Researcher: The target is acyl carrier protein from Diaphorina citri: ADEAPPGKPTFNEVTQRVLKVVKAYDKVTADKLTTESHFINDLGLDSLDHVEVIMAMEDEFGFEIPDRDAEKLLHVKDVIRYIADREDVYE

The starting antibody Fv, numbered sequentially along each chain: VH: EVQLVQSGAEVKKPGASVKVSCEASGYTLTDYFINWVRQATGQGPEWMGWMDLDDGQTGYAQKFQGRVTLTGDTSISTAYMELSSLRSEDTAVYYCARRGRTIGPGPKTGGDLWGRGTLVTVSS VL: DIVMTQSPSILSASVGDRVTITCRASQTGPRLYAWYQQKPAEAPKLLIYKHSNLDSGVPSRFSGSGSGTEFTLTISSLQPDDFGIYYCQQRASRRMNFGQGTKVEIK

Predicted starting complex, target first:
């Protein structure tokens, strides 16, 4: 049987998967979560929490985020943009 | 009752290959990553690679790239590690270890469950 | 590539002593650290994860701390059951980087 070619995720699918990962984190209150949220300033995460969230993104999307890139991903939208660029996905 | 059962000890000659199995019981294999770690006598643990049995992705330590292959058969809840072109320096105990996903179903990250180890002896 | 270096390599101490093992990473980075104990002929056993969280069933005399490139494991009052080899481990997303180990011997 023919295999259907796997499609790239859409930008919206990347967004929804990122939000799902962040929402699943124990300390995150869903009411406060938006794509504009700052992990530390808006969501109240400490630096270890931020590391754990970044590692969860790596688990979800199946690639590693180098340390120097990870430390710049401070808002949810930064993560979304980073992953979308990596998956070659456009708005 | 949750456990990882590894295949028995092996004796191999240089240049041969070995395939060690790791059977999971008491949990859903695809909910976790499986890591392989070896330890030669008197040395620290040495990470070899990981496998995500949900989608078949793997990652290998640079030292073992090209010689190690991780596979799985989810129908029998079993992961495999194959190491080729064996040398005497490959004599070690080989462990499989379950690692939970950071977030999502299953336990949070931390060390988790280790097999008892499989001794592989490479001698001429 | 990050190298984890432990000190001391061998630690001789008496029952009741407070002992401290140090682990230094070659580079800074936002990664999580764990500590393992290994007894002869056994697989490594997790003691501490996420820098300072004790794993289930680990006695409270064990503690972990640290940040940046330097992390410590402390045993507040060494017991006979505590001799063995201790490893620090940096957890990358899916990779595990172990230190070379610290052997704790009872005098």
């Amino acid at each position: 049987a023919d295999e259907a070619p796997p499609g790239k995720p859409t930008f919206n699918e990347v967004t929804q998967r990122v939000l799902k990962v962040v929402k699943a984190y124990d300390k995150v209150t869903a009411d406060k979560l938006t794509t504009e949220s700052h992990f530390i300033n808006d969501l109240g995460l400490d630096s270890l929490d931020h590391v754990e969230v970044i590692m969860a993104m790596e688990d979800e999307f199946g690639f590693e985020i180098p340390d120097r890139d990870a430390e710049k991903l401070l808002h949810v939208k930064d993560v979304i943009r980073y992953i979308a660029d990596r998956e070659d996905v456009y708005e | 009752e949750v456990q990882l059962v590894q295949s028995g000890a092996e004796v191999k000659k240089p240049g041969a290959s070995v395939k060690v199995s790791c059977e999971a019981s008491g949990y859903t294999l695809t909910d976790y990553f499986i890591n392989w770690v070896r330890q030669a006598t008197g040395q620290g643990p040495e990470w070899m690679g990981w496998m995500d049995l949900d989608d078949g992705q793997t990652g290998y330590a640079q030292k073992f790239q090209g010689r190690v292959t991780l596979t799985g058969d989810t129908s029998i809840s079993t992961a495999y590690m194959e190491l080729s072109s064996l040398r005497s320096e490959d004599t070690a105990v080989y462990y499989c270890a379950r690692r939970g996903r950071t977030i999502g179903p299953g336990p949070k990250t931390g060390g988790d469950l280790w097999g008892r180890g499989t001794l592989v002896t490479v001698s001429s | 590539d990050i190298v984890m270096t432990q000190s001391p390599s061998i630690l001789s101490a008496s029952v009741g002593d407070r002992v401290t093992i140090t682990c230094r990473a070659s580079q800074t980075g936002p990664r999580l650290y764990a500590w393992y104990q290994q007894k002869p002929a056994e697989a490594p056993k997790l003691l501490i994860y996420k820098h300072s969280n004790l794993d289930s069933g680990v006695p409270s005399r064990f503690s972990g701390s640290g940040s940046g490139t330097e992390f410590t494991l402390t045993i507040s009052s060494l017991q006979p059951d505590d001799f063995g080899i201790y490893y620090c481990q940096q957890r990358a997303s899916r990779r595990m980087n172990f230190g070379q180990g610290t052997k704790v011997e009872i005098k």

Modeller: All structures and binding effects here are computed, not measured.

Researcher: What does light Pro30Phe do to the strength of the complex?

Modeller: It is predicted to strengthen it. In CDR-L1, proline touches only the target's Val51 and Asp67. Phenylalanine also reaches His50, Ile54, Ala70 and Glu71, and its backbone hydrogen-bonds to Asp67. The broad ring probably covers this partly nonpolar patch better. This mutant becomes the baseline.

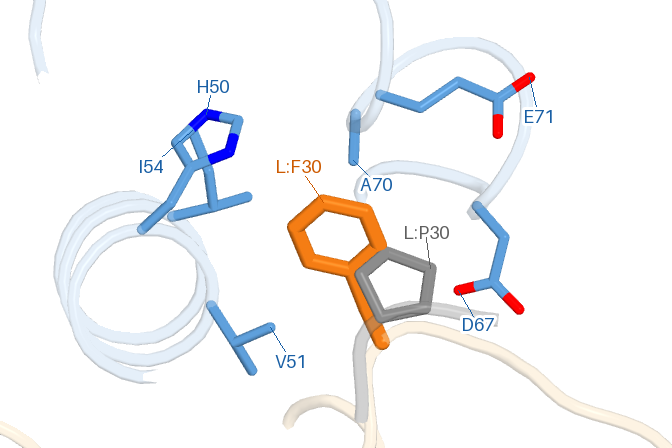
Light Pro30Phe, old side chain gray and new orange, with target His50, Val51, Ile54 and Asp67 in blue. The close-ups each come from a single predicted structure, whose polar contacts are dashed; the description keeps to bonds found in a majority of the models.

Researcher: In which direction does light Phe30Leu + light His51Gly push binding?

Modeller: Downward, in the prediction. Leucine keeps only the target's Val51, while glycine in CDR-L2 gives up histidine's contact with target Leu48. Both substitutions remove packing, so either could be responsible. The baseline stands.

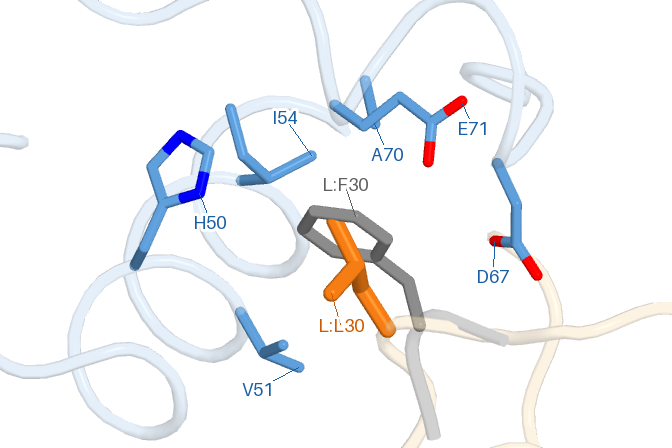
Light Phe30Leu with target His50, Val51, Ile54 and Asp67.

Researcher: How does light Arg31Ser + light Lys50Arg affect recognition of the target?

Modeller: Predicted recognition improves. Serine surrenders a salt bridge to target Asp67. But where lysine pairs only with target Glu52, arginine pairs with Asp49 too, lies against Leu48 and hydrogen-bonds to Tyr25. Its wide, charged tip may suit the neighbouring acids, though the substitutions cannot be judged separately. Both join the baseline.

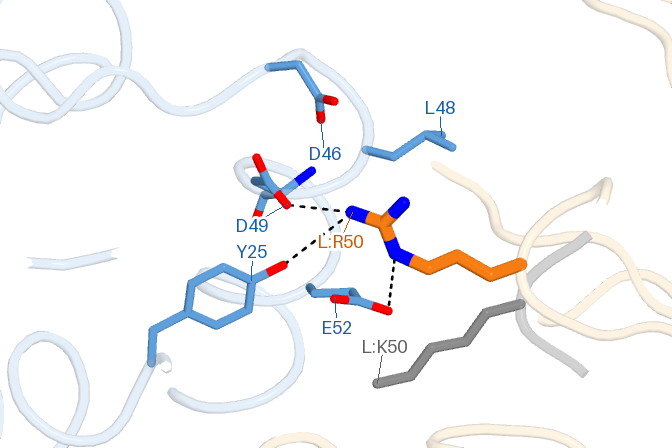
Light Lys50Arg with target Tyr25, Leu48, Asp49 and Glu52.

Researcher: What does light Phe30Leu + light Arg50Lys do to the complex?

Modeller: It weakens it greatly in the model. Leucine loses the target's His50, Ile54 and Glu71. Lysine keeps both of arginine's salt bridges here, which suggests that the missing ring is the bigger problem.

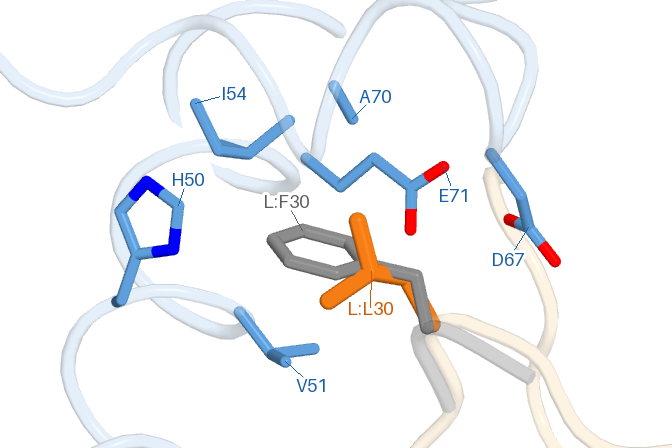
Light Phe30Leu with target His50, Ile54, Ala70 and Glu71.

Researcher: Which way does heavy Thr102Asn + light Arg50His move binding?

Modeller: Sharply downward, as computed. Threonine in CDR-H3 nestles against the target's Glu52, Met55 and Ala56 and hydrogen-bonds to Asp59, whereas asparagine holds no stable contact. Histidine, shorter than arginine and mostly neutral, touches Glu52 but forms neither salt bridge. Two likely anchors go at once.

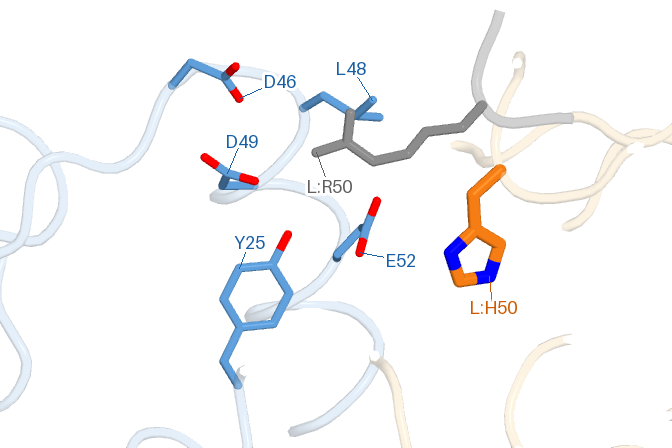
Light Arg50His with target Tyr25, Leu48, Asp49 and Glu52.

Researcher: Could you explain how light His51Tyr + light Arg91Lys affects recognition?

Modeller: Predicted recognition suffers badly. In the baseline, the histidine rests on target Leu48 and the CDR-L3 arginine on target Met55. The mutant cannot be placed reliably on the target, so there are no trustworthy new contacts to explain the drop.

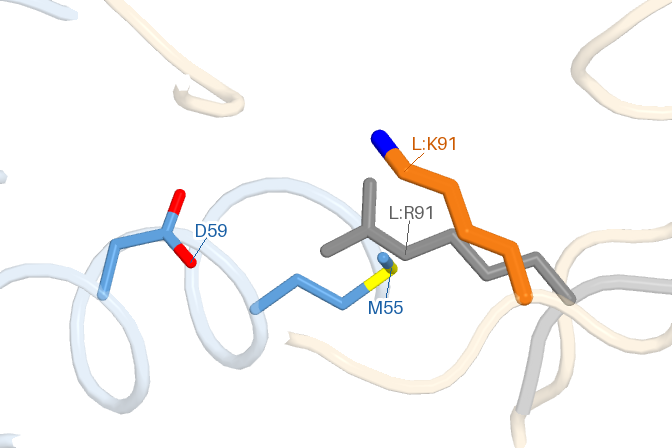
Light Arg91Lys with target Met55 and Asp59.

Researcher: What happens to the strength of the complex with light Ser31Leu + light Ser93Thr?

Modeller: It is expected to fall steeply. Leucine, like the serine it replaces, only grazes the target around Leu48 and Val51. Threonine touches target Glu58 without serine's hydrogen bond, and heavy Trp50 loses its bond to target Glu64. These losses may contribute, but seem modest for such a fall.

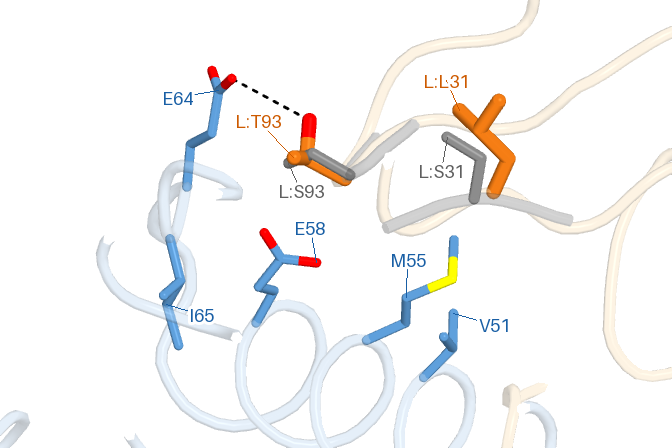
Light Ser31Leu + light Ser93Thr with target Val51, Met55, Glu58 and Glu64.

Researcher: In which direction does heavy Gly111Leu + light Ala92Lys push binding?

Modeller: Upward, by prediction. Alanine in CDR-L3 only brushes target Met55, whereas the long, positive lysine forms a salt bridge with target Asp67. That is the likelier source of the gain, since heavy position 111 makes no lasting contact either way, although an indirect effect remains possible. The baseline takes both.

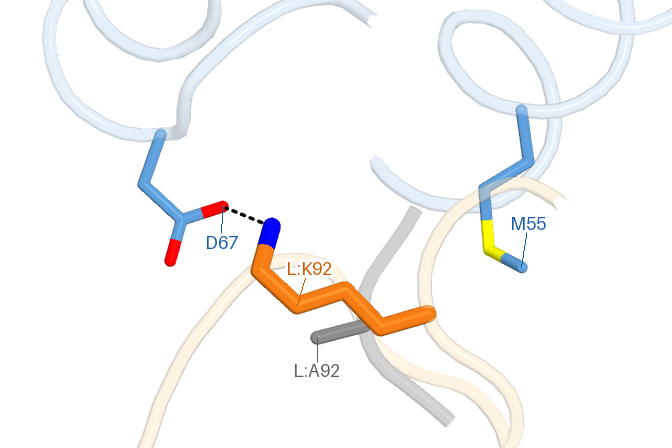
Light Ala92Lys with target Met55 and Asp67.

Researcher: What effect does heavy Pro105Leu have on recognition?

Modeller: It looks essentially the same in the model. Proline in CDR-H3 skims the target's loop residue Asp26, and leucine sits against it more fully. A nonpolar side chain presumably gains little from a carboxylate. Proline stays.

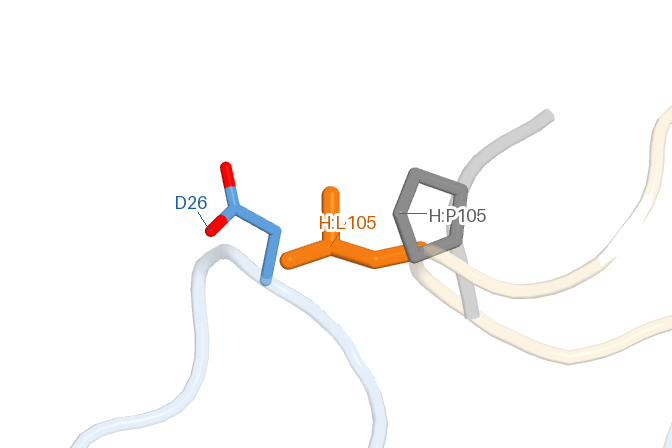
Heavy Pro105Leu with target Asp26.

Researcher: What does heavy Arg99Thr + light Ser93Asn do to the strength of the complex?

Modeller: It is predicted to weaken it greatly. Short, neutral threonine cannot replace the CDR-H3 arginine's salt bridge to target Asp59. Asparagine preserves serine's hydrogen bond to target Glu58, although light Arg94 loses one to that residue's backbone. The broken charge pair is the more obvious suspect.

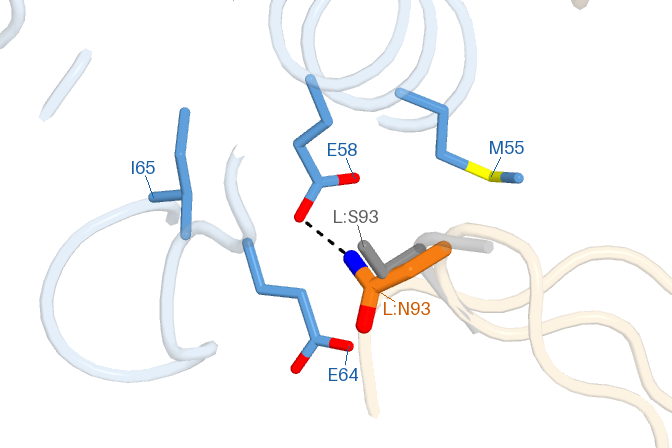
Light Ser93Asn with target Glu58 and Glu64.

Researcher: Where does light Arg50Asn + light Ser93Arg take binding?

Modeller: Downward, the model says. The new arginine forms salt bridges with the target's Glu58, Glu64 and Asp67. Asparagine, however, trades the bridges to Asp49 and Glu52 for a hydrogen bond to Glu52, and light Phe30 loses its backbone bond to target Asp67. New charge pairs do not guarantee a net gain.

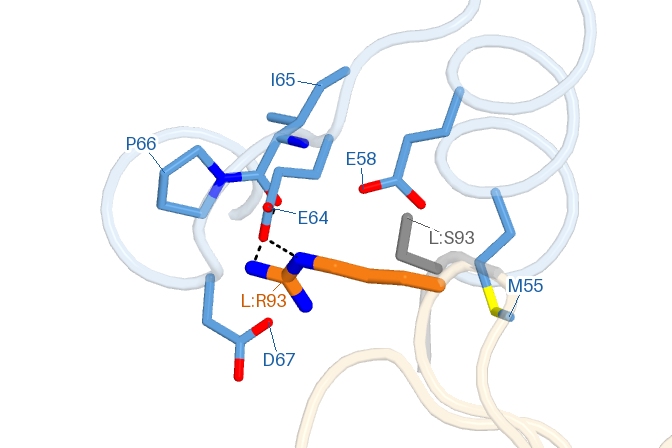
Light Ser93Arg with target Glu58, Glu64, Ile65 and Asp67.

Researcher: How well is the target recognised with light Leu32Phe + light Ser93Arg?

Modeller: Far less well, in the prediction. Phenylalanine in CDR-L1 meets the same target residues as leucine: Leu48, Val51, Glu52 and Met55. Arginine again finds salt bridges, to Glu58 and Asp67. The contacts do not explain the result, though either bulkier side chain might fit awkwardly.

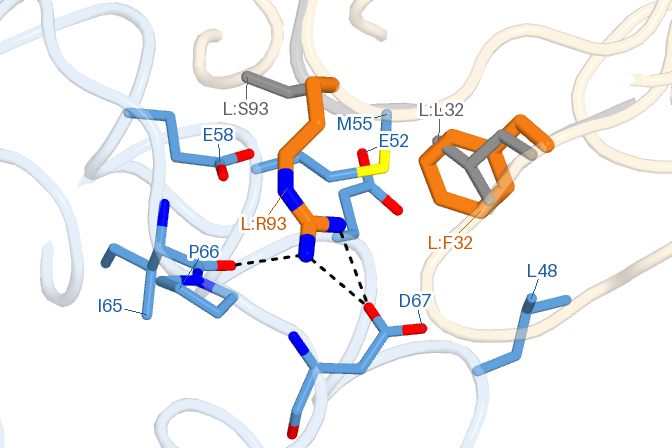
Light Leu32Phe + light Ser93Arg with target Leu48, Met55, Glu58 and Asp67.

Researcher: What does light Arg91Ile + light Ser93Glu do to the complex?

Modeller: Nothing notable is predicted. Isoleucine lies against target Met55 as arginine does, suggesting that packing matters more than charge there. Glutamate drops the hydrogen bond to target Glu58 and approaches the like-charged Asp67, yet the pair is tolerated. The baseline is unchanged.

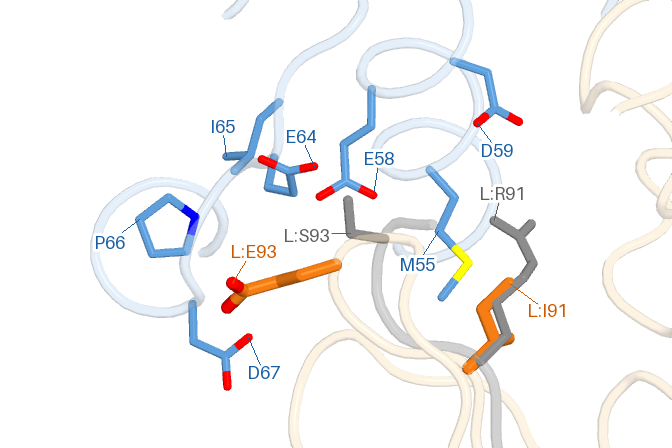
Light Arg91Ile + light Ser93Glu with target Met55, Glu58, Glu64 and Asp67.

Researcher: In which direction does light Phe30Met + light Arg50Lys push binding?

Modeller: Downward, as modelled. Methionine retains the target's Val51, Asp67 and Ala70 but misses His50, Ile54 and Glu71, while lysine keeps both salt bridges. A flexible chain seems a poor stand-in for a flat ring.

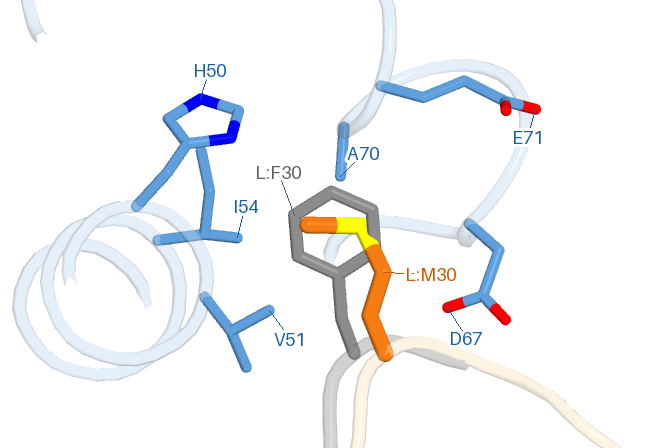
Light Phe30Met with target His50, Val51, Ile54 and Glu71.

Researcher: Could you help me understand what heavy Arg99Tyr does to recognition?

Modeller: Computed recognition suffers. The salt bridge to target Asp59 disappears, and tyrosine finds no steady partner. As the only substitution here, it shows the arginine's value directly, and suggests that bulk cannot replace positive charge.

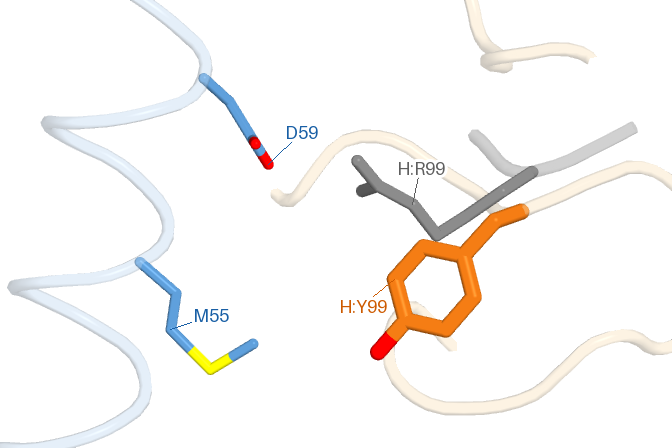
Heavy Arg99Tyr with target Met55 and Asp59.

Researcher: On the present baseline, what does light Phe30Leu + light Arg50Lys do to the complex?

Modeller: It again weakens it in the prediction. Of phenylalanine's target patch, leucine keeps just Val51 and Asp67. This time lysine also lets go of target Leu48 and Asp49, holding only Glu52, so both substitutions may contribute.

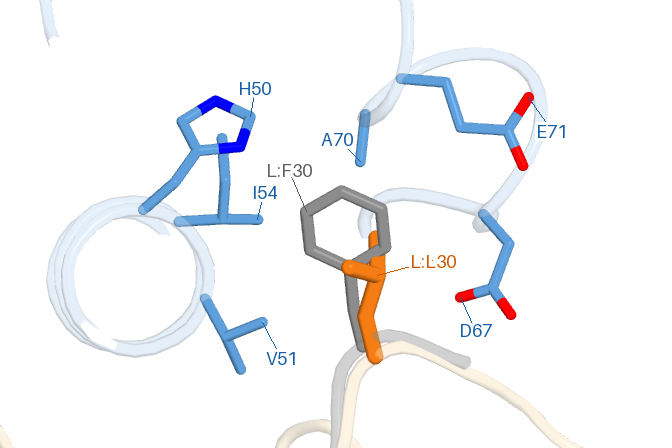
Light Phe30Leu with target His50, Val51, Ile54 and Asp67.

Researcher: Which way does heavy Arg101Lys + light Phe30Trp move binding?

Modeller: Predicted binding stays about level. The CDR-H3 arginine hardly reaches target Asp59, so lysine has little to lose. Tryptophan covers the same patch as phenylalanine, though without the backbone bond to target Asp67, which fits a preference for an aromatic ring. Neither is adopted.

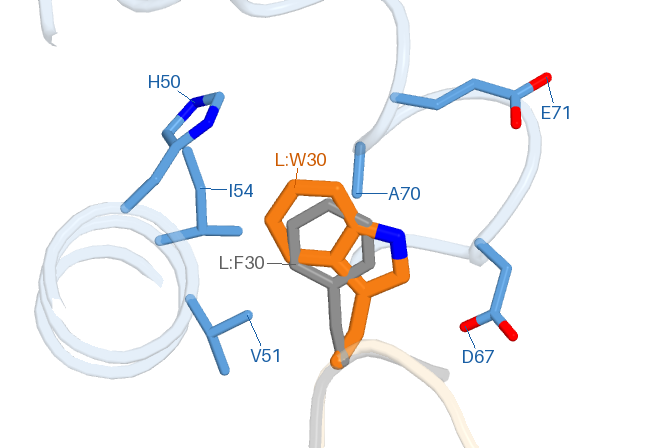
Light Phe30Trp with target His50, Val51, Ile54 and Glu71.

Researcher: How does light Leu32Tyr + light Ser93Asn affect recognition?

Modeller: It suffers greatly in the model. Tyrosine hydrogen-bonds to target Glu52 but abandons leucine's contacts with Leu48 and Val51, and asparagine loses serine's bond to Glu58. The antibody shifts, drawing light Phe30 off target His50 and Ile54. Perhaps a ring is too large for light position 32.

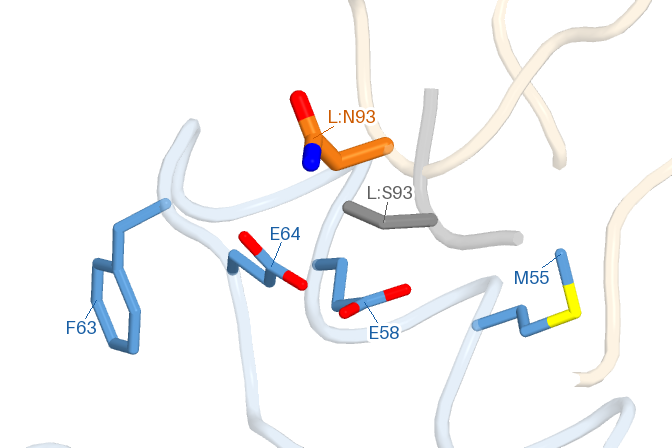
Light Ser93Asn with target Met55, Glu58 and Glu64.

Researcher: Which design is best overall?

Modeller: The one carrying light Pro30Phe + light Arg31Ser + light Lys50Arg + light Ala92Lys + heavy Gly111Leu. It is predicted to bind far better than the start, with a confidently modelled interface.

Its sequence is: VH: EVQLVQSGAEVKKPGASVKVSCEASGYTLTDYFINWVRQATGQGPEWMGWMDLDDGQTGYAQKFQGRVTLTGDTSISTAYMELSSLRSEDTAVYYCARRGRTIGPGPKTGLDLWGRGTLVTVSS VL: DIVMTQSPSILSASVGDRVTITCRASQTGFSLYAWYQQKPAEAPKLLIYRHSNLDSGVPSRFSGSGSGTEFTLTISSLQPDDFGIYYCQQRKSRRMNFGQGTKVEIK

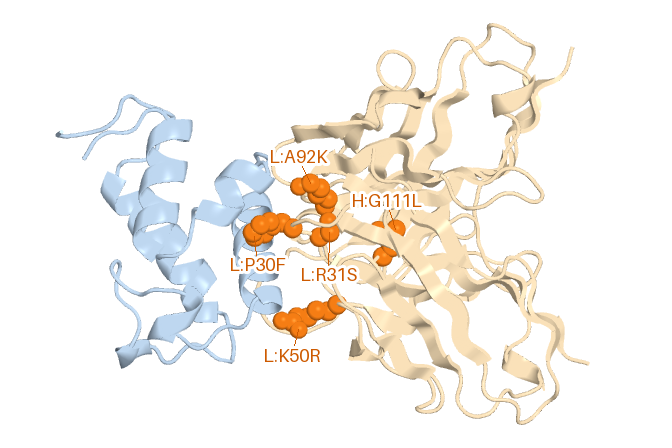
The final complex, target pale blue and binder pale orange, with side chains that differ from the start as orange spheres.

Researcher: What does this target want from a binder?

Modeller: The predictions favor nonpolar cover for its helical surface and positive charges aimed at the surrounding acids. For cover, that means an aromatic ring at light 30 over target His50, Val51 and Ile54, leucine at light 32 against Leu48, Val51 and Met55, and a side chain that packs on Met55 at light 91. Heavy Thr102 combines packing on that helix with hydrogen bonds to target Asp59.

For charge, they favor arginine at heavy 99 for target Asp59, arginine at light 50 for Asp49 and Glu52, and lysine at light 92 for Asp67. Serine at light 93, bonded to target Glu58, is never bettered.

They disfavor leucine or methionine at light 30, rings at light 32, and uncharged residues at heavy 99 or light 50. Most of this evidence comes from paired substitutions, so the preferences for light Phe30 over proline and heavy Arg99 over tyrosine are the firmest.